User: The surface in question is an exposed strand, plus the nearby end of a C-terminal helix, on an HTH LytTR-type domain-containing protein. A 91-residue minibinder covers it.

Target: MKVKFQEDSSLKSGELQIEVKALQEDSTVKKLISYLNKFGKRDRNLLPIKTSDRIVTIKREELIKIEVQSTTLTYYTTNEVIKTTGRLYQVLDDLNKDFVQVSRHSVINLNYLESLESGFAGNMIAILANKLKTDVSRRYLPDLEKELGL

Starting binder: DDVRLTRVEQRNDNTYEFEARDDDGNTARGSLELRDGGRPRIILPRYRAGSSDDDDDDDDDDRRRRRRRILRFLLREMFRFMREFLRELRQ

This is the structural model for those sequences.
């Protein structure tokens, strides 16, 4: 197994990219990916994002929201947008108490919540950093209120 | 220990400022914007610790509990005010 460190000035402090290259994904590669995922989960500051061919690790403090459409997960951070394949429930266990689900399709980081705007149908609109907006559906509004201490 | 709403102030035609205080001089402040097509917007409250020297006896958990309590109180009052505003618009 060959392991190389490479500096990448486009990455932020604490950000780590790990790329696993092999002929095919056998049992040894699967075990390695599982270990790397567990490593990221034990660090409360790091969030591993598994793509088809690599793991992208970001700081949780930089994640603004996660959104799903069909099987595409979109992670919005302060500086970039990362897309991968998955379902929202699969990532919820990796998130800490700062994150709250606000619709079937969206999870937001409360540290980036700037304001709430009333919708006309009993919904709310969450206004986040980087001009991002996310609908807060009526069904999920109680969960948001609870996490805000309402 | 009691948290109370100490100010509701209309800053202009579309903006209300809210303030809450507790007995220790801690404050929370937030804003409600009522314009933009008639859709209210709540700007989440910000906390400011009081300048009391009595903090020598307080632990960090007590400070966090007081901060949470005042922020939650003010946010509830702002939501209540917003809901009443929306009810009046339905007439």
């Amino acid at each position: 197994m060959k392991v190389k460190f490479q500096e990448d000035s486009s990455l932020k402090s604490g950000e780590l990219q790990i790329e696993v290259k092999a002929l095919q994904e056998d049992s040894t590669v699967k075990k390695l990916i599982s270990y790397l995922n567990k490593f990221g989960k034990r660090d409360r500051n790091l969030l591993p994002i598994k793509t088809s061919d690599r793991i992208v690790t970001i700081k949780r403090e930089e994640l603004i929201k996660i959104e799903v459409q069909s099987t595409t997960l979109t992670y919005y951070t302060t500086n970039e947008v990362i897309k991968t394949t998955g379902r929202l429930y699969q990532v919820l266990d990796d998130l800490n108490k700062d994150f709250v689900q606000v619709s079937r399709h969206s999870v937001i980081n409360l540290n980036y919540l700037e304001s709430l705007e009333s919708g006309f149908a009993g919904n709310m609109i969450a206004i986040l950093a980087n001009k991002l907006k996310t609908d807060v559906s009526r069904r999920y509004l109680p969960d948001l209120e609870k996490e805000l201490g309402l | 220990d009691d948290v109370r709403l100490t100010r509701v102030e209309q800053r202009n035609d579309n903006t209300y400022e809210f303030e809450a205080r507790d007995d220790d001089g801690n404050t929370a402040r937030g804003s409600l914007e009522l314009r933009d097509g008639g859709r209210p917007r709540i700007i989440l409250p910000r906390y400011r610790a009081g300048s009391s020297d009595d903090d020598d006896d307080d632990d960090d958990d007590d400070r966090r509990r007081r901060r949470r309590r005042i922020l939650r109180f003010l946010l509830r009052e702002m939501f209540r005010f917003m809901r009443e505003f929306l009810r009046e618009l339905r007439q």

How do they meet?

Reply: The binder's fourth strand and following loop, Arg39 to Leu44, run alongside target residues Leu113 to Phe120. Its helix lays Arg72, Leu75, Arg76 and Phe79 over target Leu116, Met124 and Leu148 to Leu150. Residues numbered above 91 are always the target's, and the rest are the binder's. Every structure and outcome here is computed, not measured.

User: If we introduced I42L+D55G, should we expect the binder to improve?

Reply: No, expect no meaningful change. Strand position 42 hydrogen-bonds to target Leu116 backbone to backbone, which leucine does as readily as isoleucine. Loop position 55 has no lasting target contact either way. The starting design remains the incumbent, our best so far.

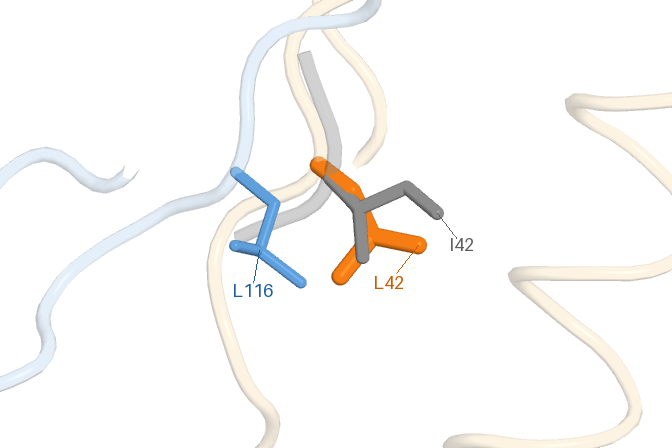
I42L beside target Leu116, with the old side chain gray, the new one orange and target residues blue. The close-ups each come from a single predicted structure, whose polar contacts are dashed; some don't hold up in repeat predictions, and the text doesn't count them.

User: Is L34I+I42L likely to strengthen binding?

Reply: Yes, likely, and it becomes the incumbent. Leu42 keeps the bond to Leu116, while position 34, in the third strand, stays off the target. Elsewhere, Leu86 gains contact with target Ser118, and Arg39 lies less closely against Glu117. Since I42L did little in its earlier pairing, Ile34 may help, perhaps by adjusting the binder's own packing.

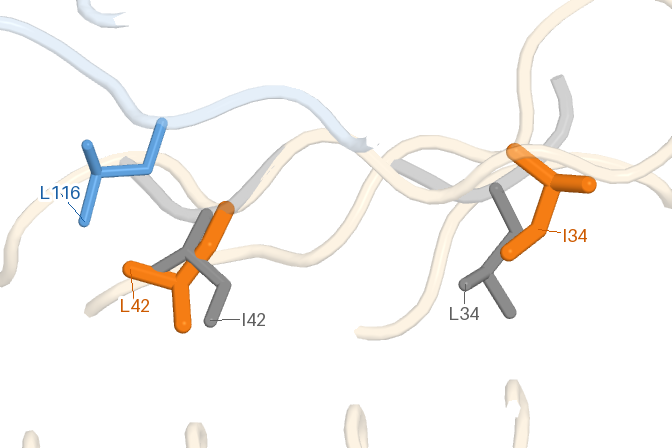
I42L and L34I, with target Leu116.

User: Does L42K+L44D make this a better binder?

Reply: No, a far worse one by prediction, with no reliable placement on the target. The incumbent's Leu44 rests against Leu113, Glu114 and Ser115 and bonds to the Glu114 backbone. Aspartate would bring negative charge near that glutamate, while lysine would put a charge in the pairing strand. Either could be responsible.

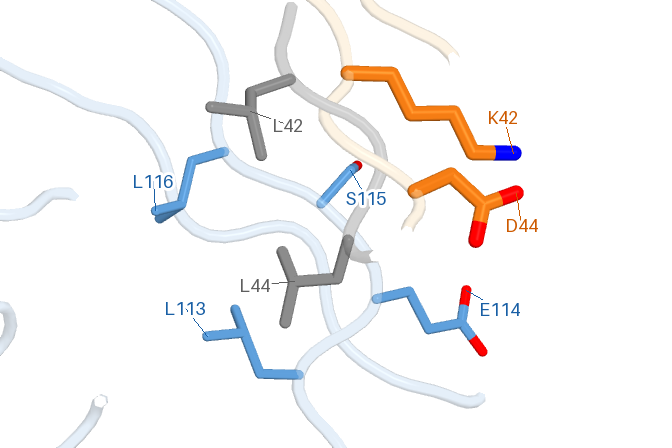
L44D and L42K laid onto the earlier design's pose, with target Leu113, Glu114, Ser115 and Leu116.

User: Would ordering R72W+L86P give me a better binder than I have now?

Reply: No, a much worse one is predicted, and its docking is uncertain. Both positions are helical: Arg72 touches target Gly149, and Leu86 touches Ser118. Proline could disrupt the helix and tryptophan could crowd the target, but the pair doesn't separate those effects.

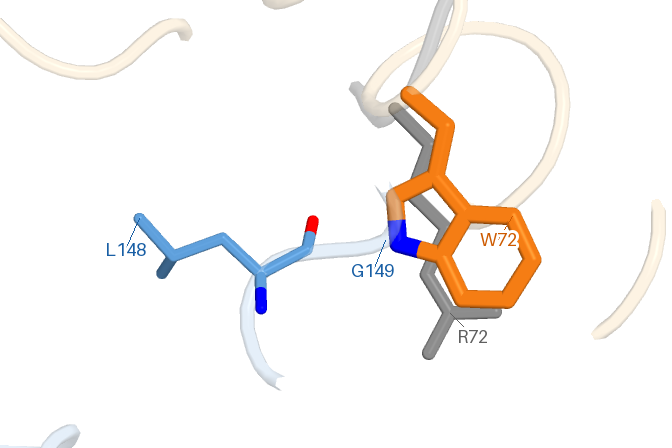
R72W near target Leu148 and Gly149.

User: I only have budget for variants that improve binding. Does L42A+R76E qualify?

Reply: It doesn't; predicted binding drops steeply, leaving no trustworthy complex. The incumbent's Arg76 hydrogen-bonds to the Gly149 backbone and lies against Leu150, and glutamate cannot donate that bond. Alanine could still pair with Leu116, but may leave a gap in the binder's packing.

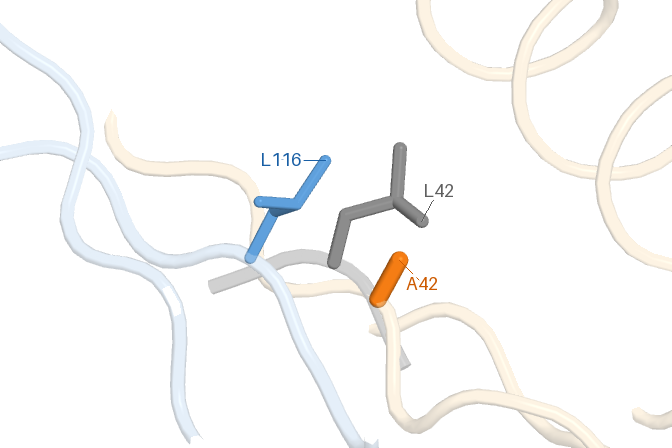
L42A beside target Leu116.

User: If we introduced R41A+L44I, should we expect an improvement?

Reply: No, expect a large decline, with no settled binding mode. Arg41 reaches from the pairing strand across target Ser115, Glu117 and Ile127, and alanine gives up both that reach and the charge. The change at Leu44, beside Leu113 and Glu114, is chemically milder, so I suspect Ala41.

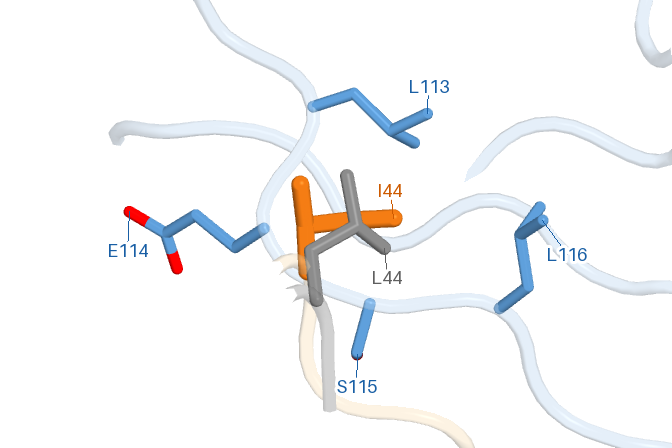
L44I with target Leu113, Glu114, Ser115 and Leu116.

User: Is R35V+L75E likely to strengthen binding?

Reply: No, it probably weakens it greatly, and no dependable complex emerges. Arg35, in the third strand, forms a salt bridge with target Glu117, which valine cannot. Leu75 sits against Leu148 and Leu150, a greasy patch where a charge is probably unwelcome. Both changes are plausible causes.

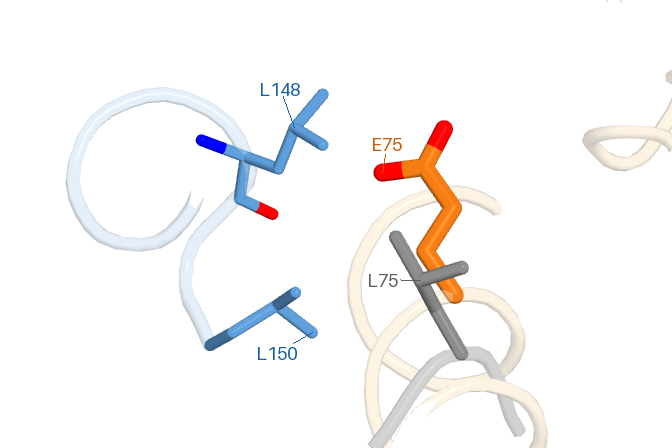
L75E near target Leu148 and Leu150.

User: Does R41M+I43L make it a better binder?

Reply: No, the prediction is far worse, and the binder's position is unresolved. Strand residue Ile43 only grazes Glu114 and Ser115. Methionine keeps much of Arg41's length but offers Glu117 no positive charge. Both variants that replace Arg41 fare badly, suggesting that it matters, though neither changes it alone.

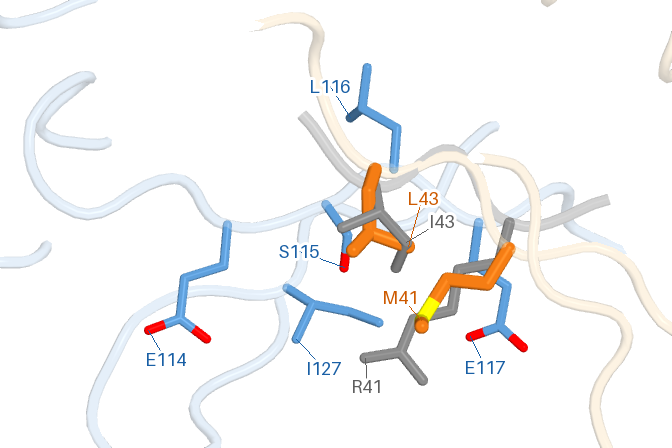
R41M and I43L with target Glu114, Ser115, Leu116, Glu117 and Ile127.

User: Would ordering R72A+L75N get me a better binder?

Reply: No, an equivalent one is predicted. Ala72 only brushes the target where arginine lay against Gly149. Asn75 trades leucine's hydrophobic contacts for a hydrogen bond to the Leu148 backbone, which may compensate. Leu44, Phe79 and Met82 lose touch with Ser115, Leu116 and Met124, respectively. Position 75 apparently accepts a neutral polar residue, but the incumbent stays.

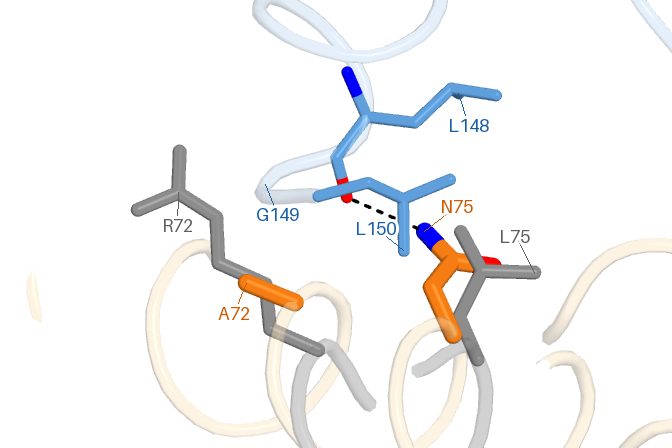
L75N and R72A with target Leu148, Gly149 and Leu150.

User: On my improvements-only budget, does D24Y+L44I qualify?

Reply: It doesn't; predicted binding is flat. Loop position 24 makes no lasting target contact. Ile44 preserves the Glu114 backbone bond and the contacts with Leu113 and Glu114, touching Leu116 instead of Ser115. That tolerance points further toward Ala41 as the problem in R41A+L44I.

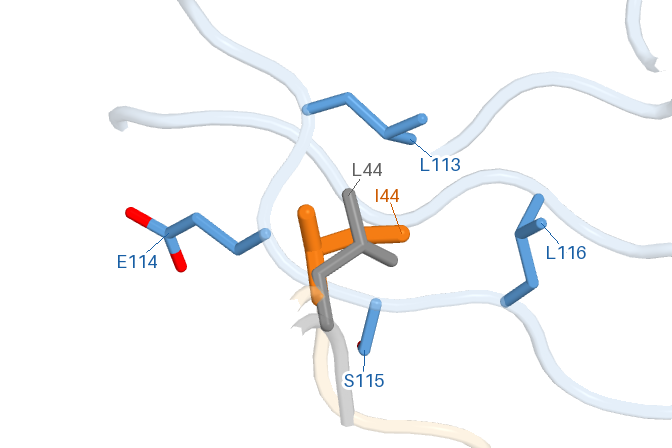
L44I against target Leu113, Glu114, Ser115 and Leu116.

User: If we introduced F79L+R90H, should we expect the binder to improve?

Reply: No, expect a steep decline, with the docking left in doubt. Phe79 extends from the helix to target Leu116, Glu145 and Leu150, a space leucine may be too small to fill. Arg90, near the binder's end, only skims Gly122, so position 79 is the likelier cause.

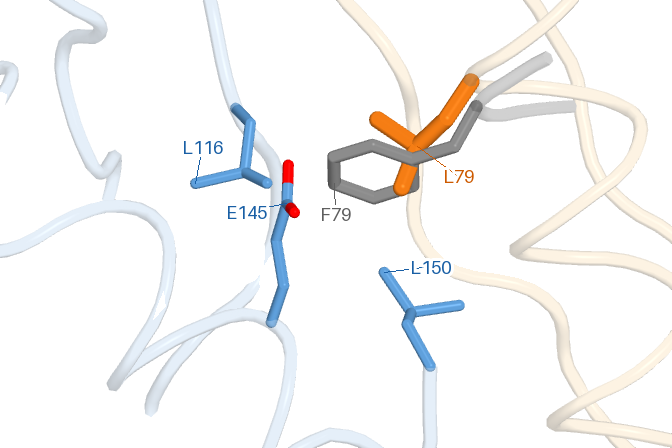
F79L with target Leu116, Glu145 and Leu150.

User: Is R76E+L86M likely to strengthen binding?

Reply: No, it probably weakens it. Glu76 still touches Leu150 but loses the hydrogen bond to Gly149, and its charge may be unwelcome near the target chain's terminal carboxylate. Met86 makes only glancing contact with Ser118, and Leu44 slips off Ser115. Both variants carrying R76E decline, which suggests keeping the arginine.

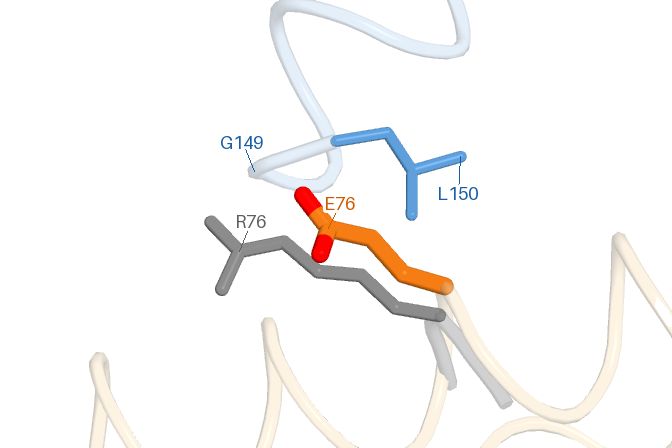
R76E beside target Gly149 and Leu150.

User: Does P40V+R69E make this a better binder?

Reply: Yes, a far better one by prediction, and it is the new incumbent. Val40 retains proline's backbone bond to Ser118, while helix position 69 stays off the target. Arg39 settles against Glu117, Leu86 reaches Gly119, and Arg90 bonds to the Phe120 backbone, although Arg39 leaves Phe120 and Met82 leaves Met124. Valine suits a strand much better than proline and may regularize the pairing edge, but Glu69 could also contribute.

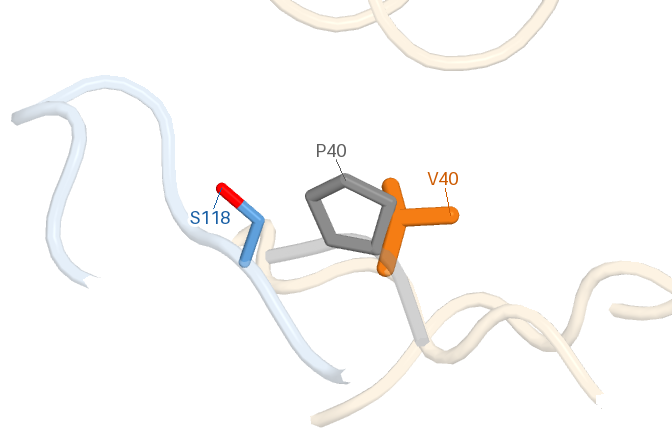
P40V beside target Ser118.

User: Would ordering L71K+F79L give me a better binder than that?

Reply: No, a far worse one is expected. Phe79 now spans Leu116, Met124 and Leu150, whereas leucine reaches only Leu150. Met82 regains Met124, but Leu44, Leu75 and Leu86 each lose contact area. Lys71, like the leucine before it, is off the target, though it could disturb the fold. A second decline with F79L suggests this position needs bulk.

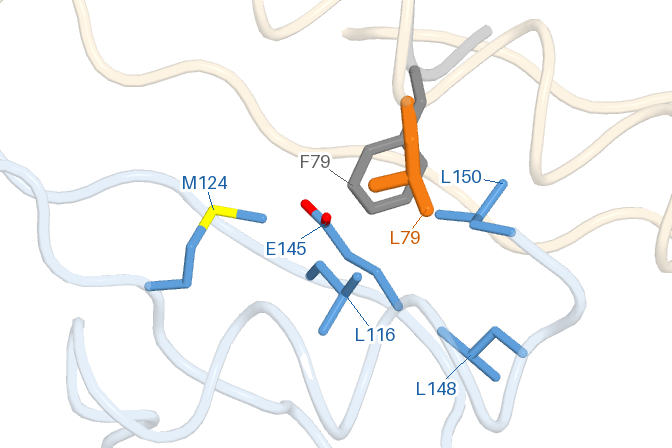
F79L with target Leu116, Met124, Glu145, Leu148 and Leu150.

User: I can only fund gains in binding. Does R39K+L42V qualify?

Reply: It doesn't; computed binding is about level. Lys39 still lies against Glu117, but without arginine's salt bridge or its Ser118 contact, so those seem dispensable here. Val42 maintains the backbone bond to Leu116, as the other branched hydrophobic residues do.

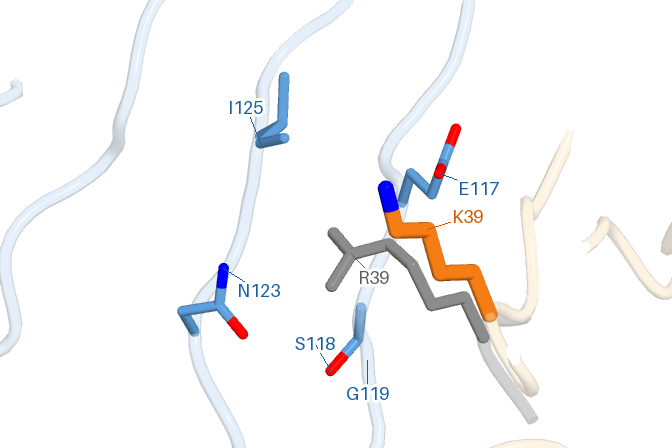
R39K with target Glu117, Ser118, Gly119, Asn123 and Ile125.

User: If we introduced R39N+L44P, should we expect an improvement?

Reply: No, expect a large decline, with no convincing bound arrangement. Asn39 removes a positive charge beside Glu117. Pro44 lacks an amide hydrogen and constrains the loop, so it could break the backbone pairing with Glu114 that leucine and isoleucine both support. The two effects can't be separated.

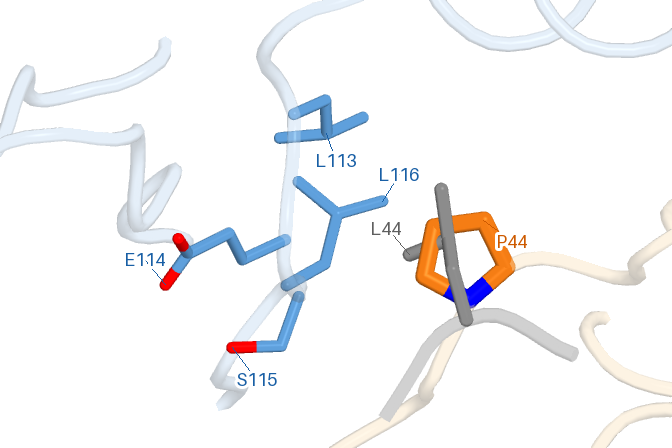
L44P with target Leu113, Glu114, Ser115 and Leu116.

User: Is F79W+L86N likely to strengthen binding?

Reply: No, it's probably neutral. Trp79 covers Leu116, Met124 and Leu150 as phenylalanine does, and adds Glu145. Asn86 only skims Ser118, where leucine lay against both Ser118 and Gly119. Val40 gains a hydrogen bond to Ser118, while Arg90 draws away from Phe120. A larger aromatic appears to fit at 79, though gains and losses may be cancelling.

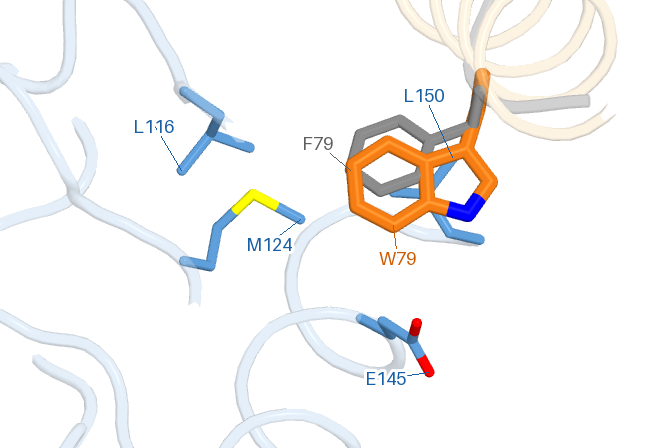
F79W with target Leu116, Met124, Glu145 and Leu150.

User: Does V40I+L42I make it a better binder?

Reply: No, a worse one is predicted. The backbone bonds to Ser118 and Leu116 survive, but Leu86 loses its contact with Ser118 and Arg90 no longer rests on Phe120. Isoleucine and leucine looked comparable at 42 earlier, so the bulkier Ile40 may be nudging the helix, although the contacts don't establish that.

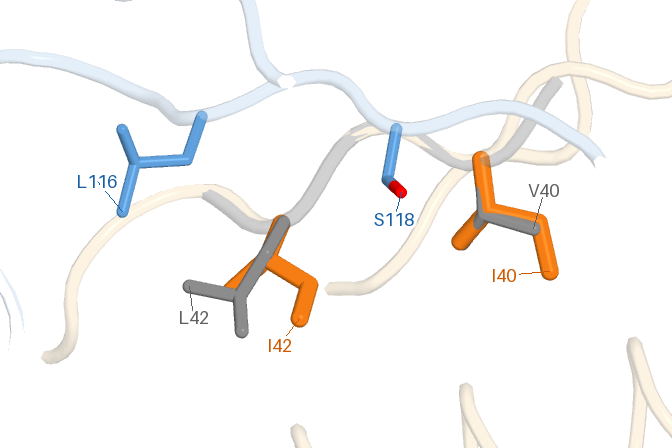
V40I and L42I with target Leu116 and Ser118.

User: Which design is best overall?

Reply: The incumbent carrying L34I+P40V+I42L+R69E, predicted to bind far better than the start, with a confidently modelled interface.

Final binder: DDVRLTRVEQRNDNTYEFEARDDDGNTARGSLEIRDGGRVRLILPRYRAGSSDDDDDDDDDDRRRRRREILRFLLREMFRFMREFLRELRQ

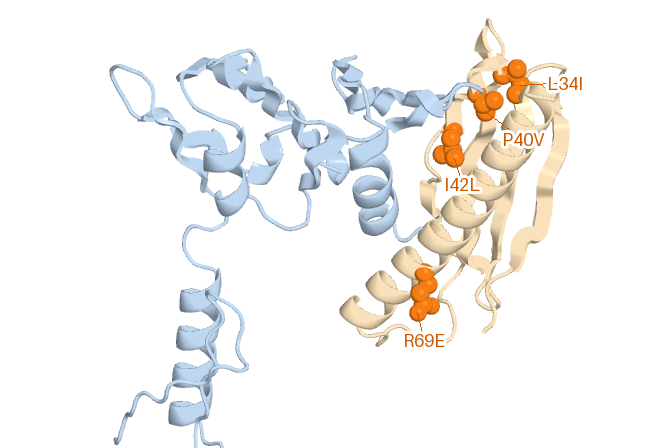
The whole final complex, with the target pale blue, the binder pale orange and side chains that differ from the start as orange spheres.

User: What does this target want from a binder?

Reply: The predictions favor backbone pairing along its exposed strand, with binder positions 40, 42 and 44 meeting Ser118, Leu116 and Glu114. Valine is preferred at 40. Leucine, isoleucine or valine can serve at 42, and leucine or isoleucine at 44. Positive side chains suit the neighborhood of Glu117: arginine at 41, which forms a salt bridge there in the final model, and arginine or lysine at 39.

On the helix, they favor a large aromatic at 79 over Leu116, Met124 and Leu150, and arginine at 76 for the Gly149 backbone. Leucine or asparagine fits at 75, beside Leu148. Arg83 pairs with Glu145, and Leu86 and Arg90 extend the interface toward Phe120, though Leu86 seems replaceable.

They argue against proline at 40, 44 or 86, charge at 42 or 44, glutamate at 75 or 76, alanine at 42, replacing Arg41, and shrinking Phe79. Every substitution came paired with another, so these are inferences, best supported where a pattern recurs, as at 41, 76 and 79.